Our target today was an anaerobic dehydrogenase from Microbacterium testaceum, of the typically selenocysteine-containing kind, and the sequence shown may be one domain of it: MAAGKKRKGKRVDVEFKNTALTDALQTQDMAAIAFALRHGPTVVPLMRAGDADNPLDMGEVWTYRDPNTGQLALLLFSDAAHKPATLPPHIALQSPQWLRTFLGMHEEELTTVFIDIAGPHPIQASPADLIAALDA
The binder was a minibinder of 85 residues, and this is the design we started from: MSKRKIKKKLKKLRKKMSKKYKPSKKNGGTVLFDFEEDEAEFLREVFLEVMERAIEAHENGEPEFAARLLKFLVNAYESLGVKEQ

Backbone model:
Amino acid sequence: MAAGKKRKGKRVDVEFKNTALTDALQTQDMAAIAFALRHGPTVVPLMRAGDADNPLDMGEVWTYRDPNTGQLALLLFSDAAHKPATLPPHIALQSPQWLRTFLGMHEEELTTVFIDIAGPHPIQASPADLIAALDA
Amino acid sequence: MSKRKIKKKLKKLRKKMSKKYKPSKKNGGTVLFDFEEDEAEFLREVFLEVMERAIEAHENGEPEFAARLLKFLVNAYESLGVKEQ
């Protein structure tokens, strides 16, 4: 059977955005941002996608390391459109539970977290502050 | 904060970031294999765009928006360990 042209790309059920978080960032209301983080997904950049033929290879989270200070930054996005175009194209849409676990596992390694750095309303937060927001 | 003060502060922050943030080649780190020679350029370009948006907001009569973007830049540089000596 020939691989027919499909309208599969019109709207898959997965959108790489959290509109509530985007809206909360516009207001810069930290309580609204925390609520949106707890109740919706977050776009996470990957260094590379996982290997579908190797279930242990689910991809690697992209983190930024400052070459001068060694400080390690996690970049998160409310919308894939707010990701800088210079990053690799691979992304994952992650649950609040995944994000809480990831931050907890790496809290002493991560220095800082940026959200929406190529969007109109970027913020910076410490990992500890984000964990607290997710636990609220 | 006046437009002139905002532009001066952004220039100072940009200069500080450039001095502290040297491009390097890293092999085997947690980051950056698509940014072979200038890891600093990625963040510099992003922060430059934020600076440009802050200046534009100030010129358009949106001083609260401009101040918010500047505060983000200050916090971002501080969180990466960039400090005035």

The site on the target combined strands and loops. Target residues W62, Y64, L75, P84 and L87 formed a largely greasy patch, with F114, I123 and Q124 on neighbouring strands. Around them ran the loop from P84 to P89 and another from I117 to P122. The starting binder covered this with two helices: F42, L43 and V46 on helix 2, and F65, L69, F72, S79 and L80 on helix 3. Every structure and every effect I describe was computed with a structure prediction model, and none was measured.

The first variant carried two mutations, S24M and F42Q, written S24->M and F42->Q. S24 sat in a loop without a steady target contact. F42, on helix 2, packed against the target's W62, Y64, L75, P84 and L87. The pair was computed to be strongly unfavorable, so the starting design remained the current lead. The model gave no settled pose from which to read new contacts. A likely reason is that glutamine put a polar amide into a greasy pocket, though S24->M came along with it.

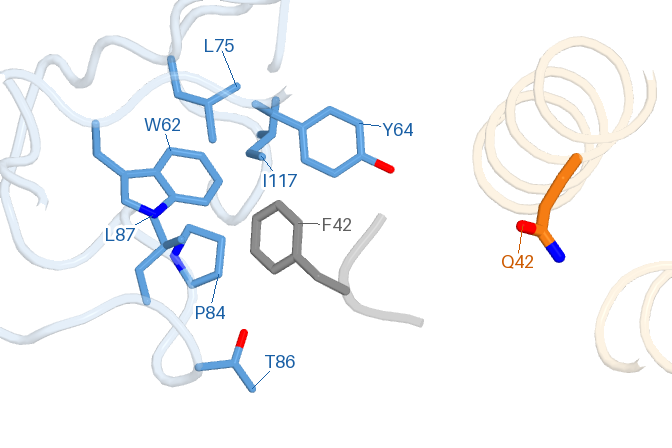
F42->Q in close-up, old side chain gray, new one orange, and target residues including W62, Y64, L75 and L87 in blue. Throughout, dashed lines are the polar contacts of just the one model drawn; some don't hold up in repeat predictions, and the text doesn't count them.

Next came I55->L, on helix 2, where the isoleucine had no steady contact with the target. Computed binding stayed about level, and the lead was unchanged. Leucine made no steady contact either, which fits a swap between two greasy side chains of equal size away from the interface.

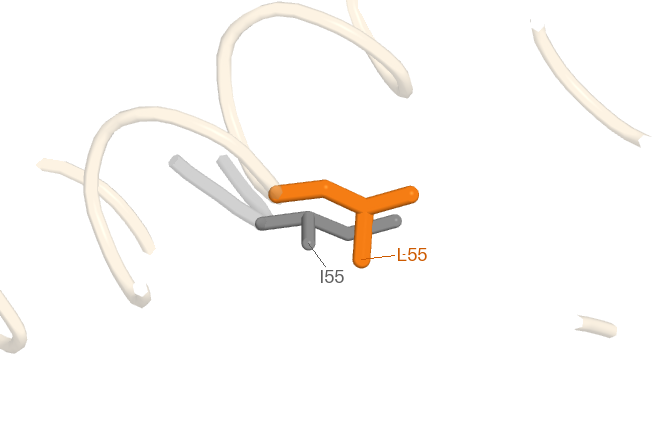
I55->L in close-up, with no target residue near enough to be drawn.

The third variant combined D34->Y, in the loop before helix 2, with V50->W, on helix 2. D34 had no steady target contact, and V50 only grazed the target's I117. The pair underperformed badly in silico, and the current lead stayed put. No reliable contacts could be read for either new aromatic. Two much bulkier side chains may have been hard to fit, but the pair doesn't show which one did the harm.

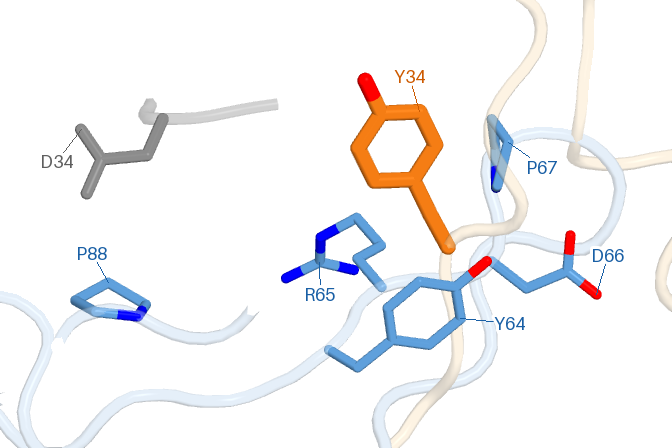
D34->Y in close-up, laid onto the earlier pose, with target residues Y64, R65, D66, P67 and P88.

F42 then changed again, this time F42->H together with R53->S. F42 still filled the patch between W62 and L87, while the side chain of R53 hydrogen-bonded to the backbone of the target's G119. The calculation strongly disfavored the variant, and the lead was retained. Its pose was too uncertain to give contacts. Histidine is more polar than phenylalanine, and serine is too short to replace arginine's reach, so either change could have contributed.

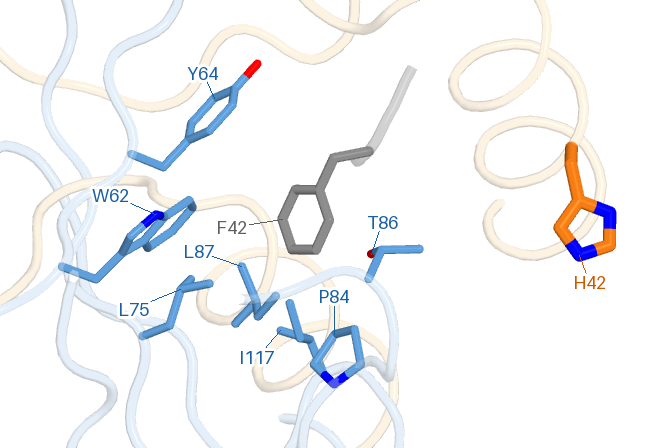
F42->H in close-up, laid onto the earlier pose, with target residues including W62, Y64, L75, P84 and L87.

V50->Q was tried alone, at the helix 2 position where valine grazed I117. The modelled interface came out essentially even, so the lead didn't change. Glutamine's side chain hydrogen-bonded to the backbone of I117 and G119 and packed against A118. But the pose shifted, and the binder's F35 lost W62 while S79 lost its hydrogen bond to T112. Those losses may have offset the new polar contacts.

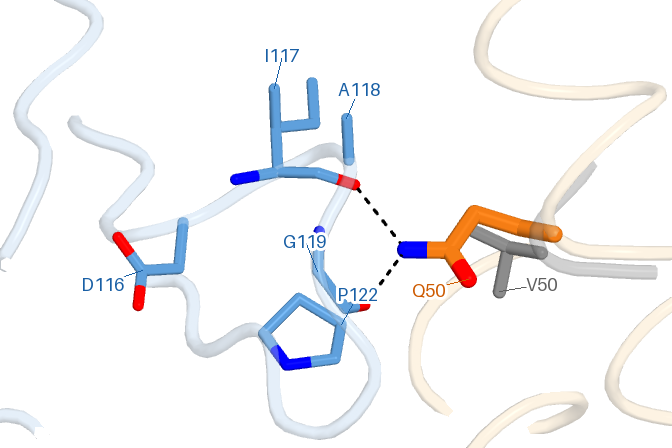
V50->Q in close-up, with target residues D116, I117, A118, G119 and P122.

The next variant held two histidines, L32->H and R68->H. L32, in the loop before helix 2, had only a marginal contact with the target's T63. R68, on helix 3, packed against Q28. Computed binding went down, and the lead stood. With no dependable pose, the contacts can't explain the drop. Histidine is shorter than arginine and less greasy than leucine, so either site may have suffered.

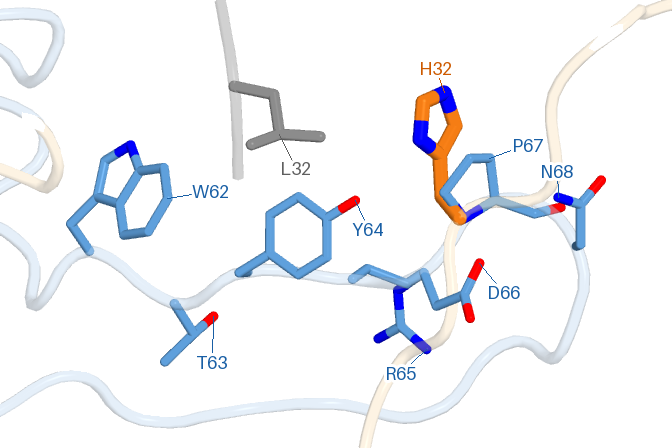
L32->H in close-up, laid onto the earlier pose, with target residues including W62, T63, Y64 and R65.

F72->Y was a single mutation on helix 3. The phenylalanine packed against the target's F114, P122, I123 and Q124. The variant was computed to be unfavorable, and the current lead was kept. Tyrosine's contacts couldn't be placed with confidence. It is still aromatic, so the added hydroxyl, polar in mostly greasy surroundings, is the likely problem.

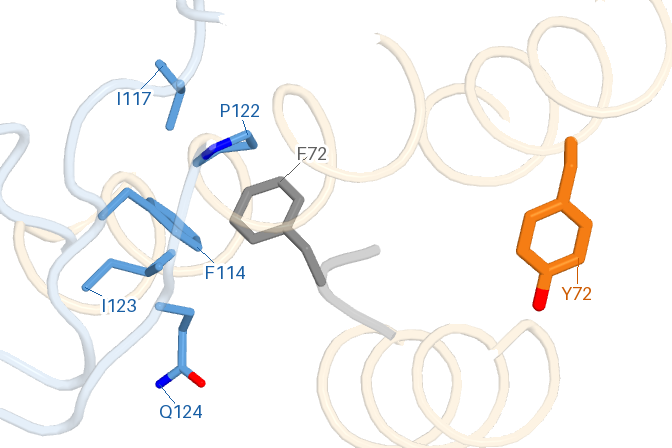
F72->Y in close-up, laid onto the earlier pose, with target residues F114, I117, P122, I123 and Q124.

Then L32->F was paired with S79->T. L32 grazed T63, while S79, on helix 3, hydrogen-bonded to T112 and packed against T112 and Q124. The pair was disfavored by the calculation, and the lead survived. Neither new side chain had a trustworthy pose. Both were larger than the ones they replaced, so lack of room is possible, at one site or both.

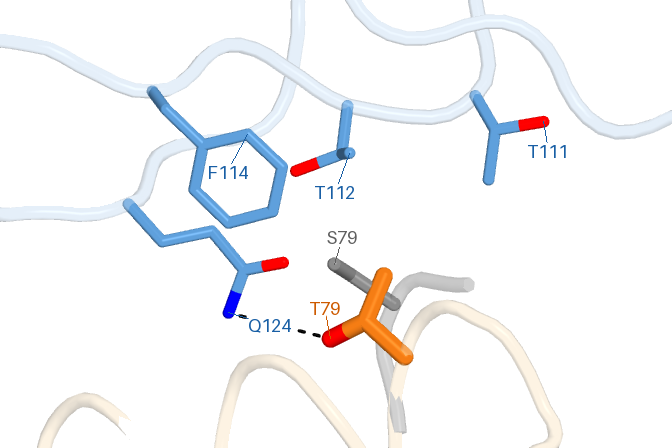
S79->T in close-up, with target residues T111, T112, F114 and Q124.

The following variant brought in two glutamines, E39->Q and F65->Q. E39, on helix 2, hydrogen-bonded through its own backbone to the target's Y64. F65, on helix 3, packed against H121. This variant far outperformed the lead in silico and became the current lead, with both mutations carried forward. Q39 packed against Y64, and its side chain hydrogen-bonded to the backbone of R65. Q65 hydrogen-bonded to H121 and to the backbone of P120. The pose also shifted, bringing the binder's E45 to P84 and the backbone of A85. Neutral amides plausibly suited these polar edges, but the two mutations can't be credited separately.

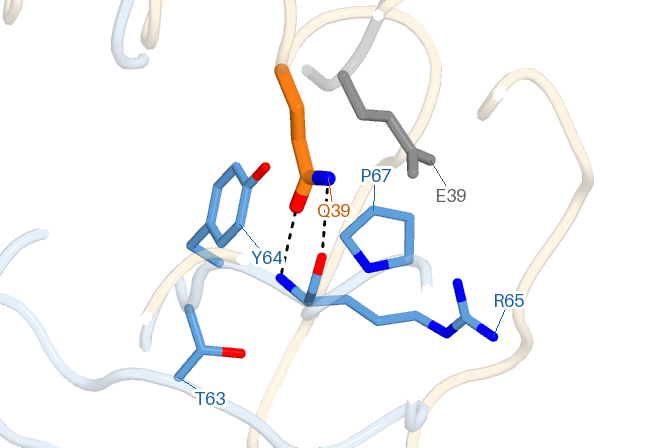
E39->Q in close-up, with target residues T63, Y64, R65 and P67.

On that new lead, E64->A was combined with S79->T. E64, on helix 3, had no steady target contact, and S79 now hydrogen-bonded to Q124. The modelled interface deteriorated sharply, and the lead held. A64 touched nothing steadily. T79 kept the bond to Q124 and packed against T112 and Q124, while the shifted pose lost E45's packing on P84 and F42's on I117. Threonine's extra bulk may have forced that shift, though this pair alone couldn't settle it.

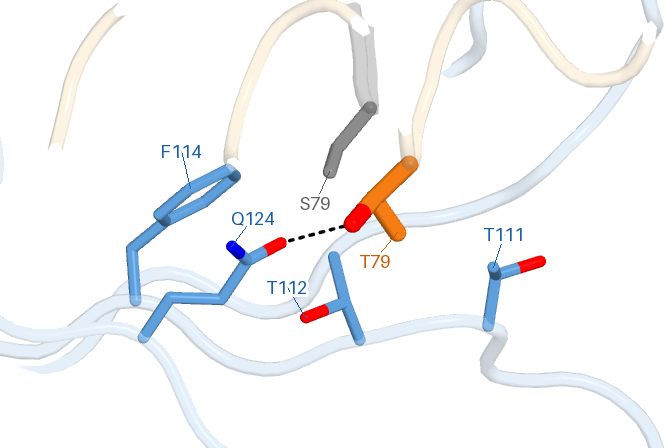
S79->T in close-up, in the variant that also carried E64->A, with target residues T111, T112, F114 and Q124.

M17->V and F42->Y came together next. M17, on helix 1, had no steady target contact, whereas F42 packed against W62, Y64, L75, P84, L87 and now I117. Computed binding fell steeply, leaving the lead as it was. No firm contacts emerged for the new residues. As with glutamine and histidine before it, tyrosine brought polarity to a greasy pocket, though once more with a second mutation alongside.

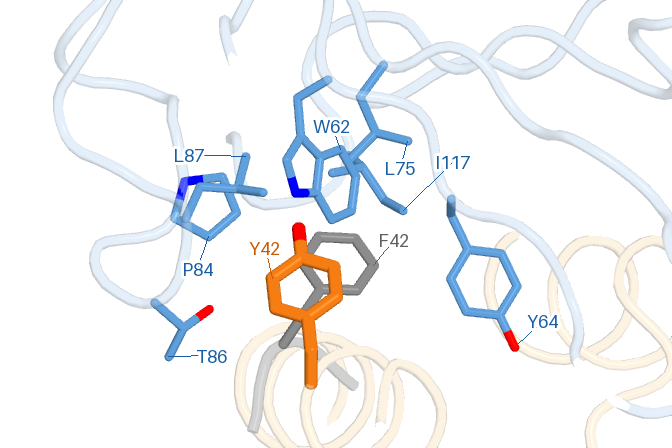
F42->Y in close-up, with target residues including W62, Y64, L75, L87 and I117.

V31->Y followed, in the loop before helix 2, where the valine's backbone paired with the backbone of the target's V61. The variant was favored by the calculation and became the current lead, now carrying V31->Y, E39->Q and F65->Q. Y31 itself only brushed M47. The larger change lay elsewhere: L13, M17 and Y21 of the binder now reached T86, while Q65 lost its bond to H121. The gain may have come through this shift, but the contacts don't show how tyrosine caused it.

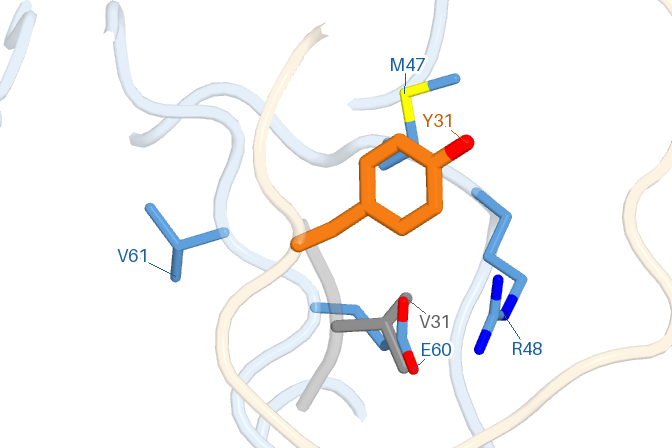
V31->Y in close-up, the old binder laid onto the new pose, with target residues M47, R48, E60 and V61.

R14->G was made on helix 1, where the arginine packed against the target's A85. It was computed to be highly unfavorable, so the lead remained. The model no longer settled on a clear pose. Glycine has no side chain to cover A85, and it also tends to loosen a helix.

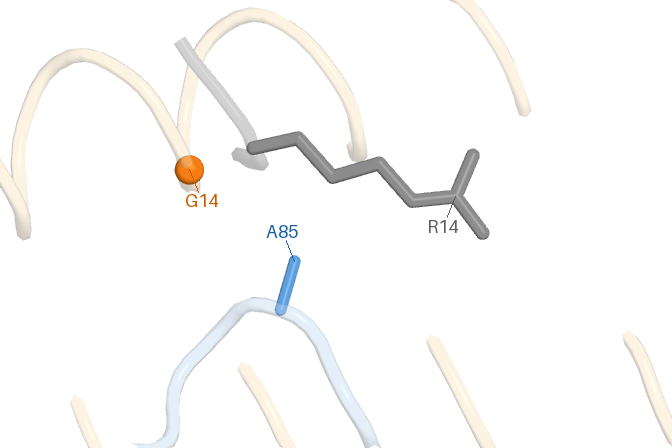
R14->G in close-up, laid onto the earlier pose, with target residue A85.

S79->T was now tested by itself, against a serine that hydrogen-bonded to Q124. The variant underperformed in silico by a wide margin, and the lead was unchanged. T79 kept that bond and added packing on T112 and Q124, so local contacts don't explain the loss. The pose shifted, however, and L13, M17 and Y21 all came away from T86. One extra methyl group may be more than this spot accommodates.

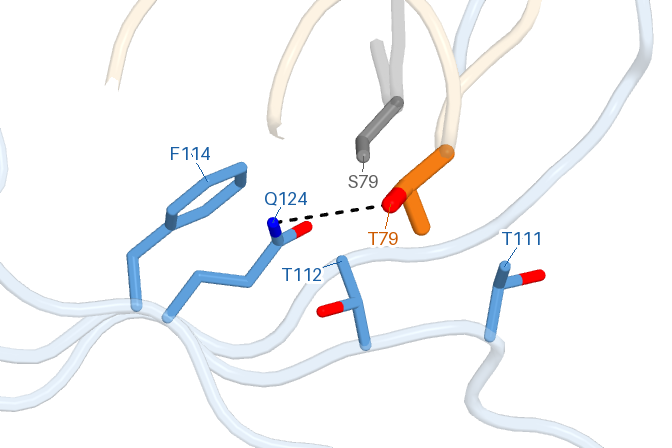
S79->T in close-up, as a single mutation, with target residues T111, T112, F114 and Q124.

L80->I sat at the end of helix 3. The leucine packed against Y64 and F114, and its backbone hydrogen-bonded to Y64. The calculation disfavored the mutation strongly, and the lead stayed. I80 had no well-defined pose. Since the two side chains match in size and greasiness, their different branching is the likeliest cause.

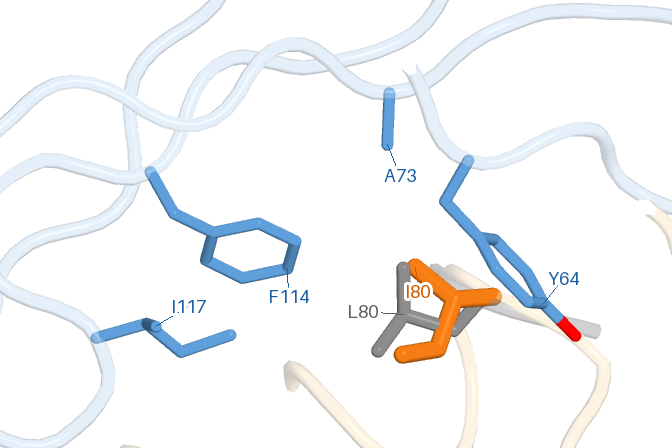
L80->I in close-up, with target residues Y64, A73, F114 and I117.

L32->N changed a loop residue that, in this lead, had no steady target contact. Computed binding went down heavily, and the lead was not replaced. N32 made no steady contact either, but the pose shifted and the helix 1 contacts with T86 disappeared. Leucine may have served the binder's own packing, where a polar asparagine would fit poorly.

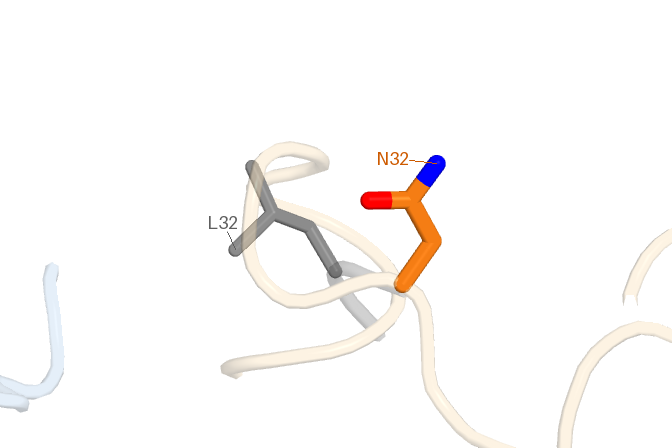
L32->N in close-up, the old binder laid onto the new pose, with no target residue near enough to be drawn.

That closed the series, and the overall best was the lead carrying V31->Y, E39->Q and F65->Q, computed to be far more favorable than the starting design: MSKRKIKKKLKKLRKKMSKKYKPSKKNGGTYLFDFEEDQAEFLREVFLEVMERAIEAHENGEPEQAARLLKFLVNAYESLGVKEQ

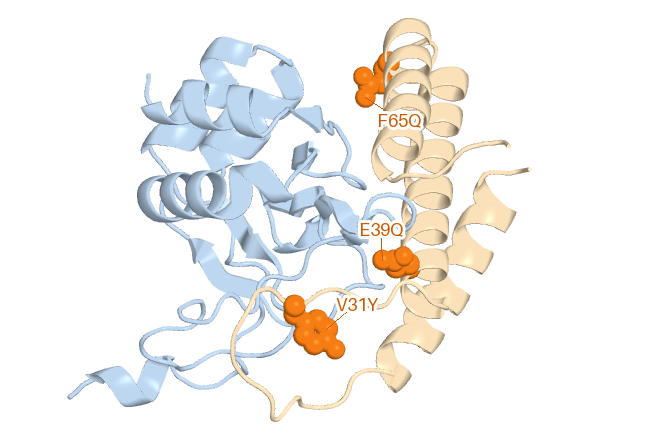
The whole final complex, target pale blue and binder pale orange, with the side chains that differ from the start as orange spheres.

So what do the predictions favor against this target? At the center, they favor a plain greasy aromatic at position 42, over W62, Y64, L75, P84 and L87. Glutamine, histidine and tyrosine all fared far worse there, though always with a partner mutation. F72, facing F114, P122 and I123, gave a cleaner lesson: tyrosine alone was unfavorable. Leucine suited position 80 better than isoleucine, and a small serine suited 79 better than threonine, even with the bond to Q124 kept.

Around the rim, polar side chains that reach the target's backbone looked useful. Q39 met R65, Q65 met P120, E45 met A85 and T86, and R53 met A118. The two glutamines were favored only as a pair, and E45 was never varied. Helix 1 needed R14 over A85, at least in preference to glycine. Tyrosine at 31 helped, and L32 was best left alone despite its lack of steady contact. The things to avoid are polar groups in the greasy center, added bulk at 79, and the assumption that a residue without target contacts is free to change.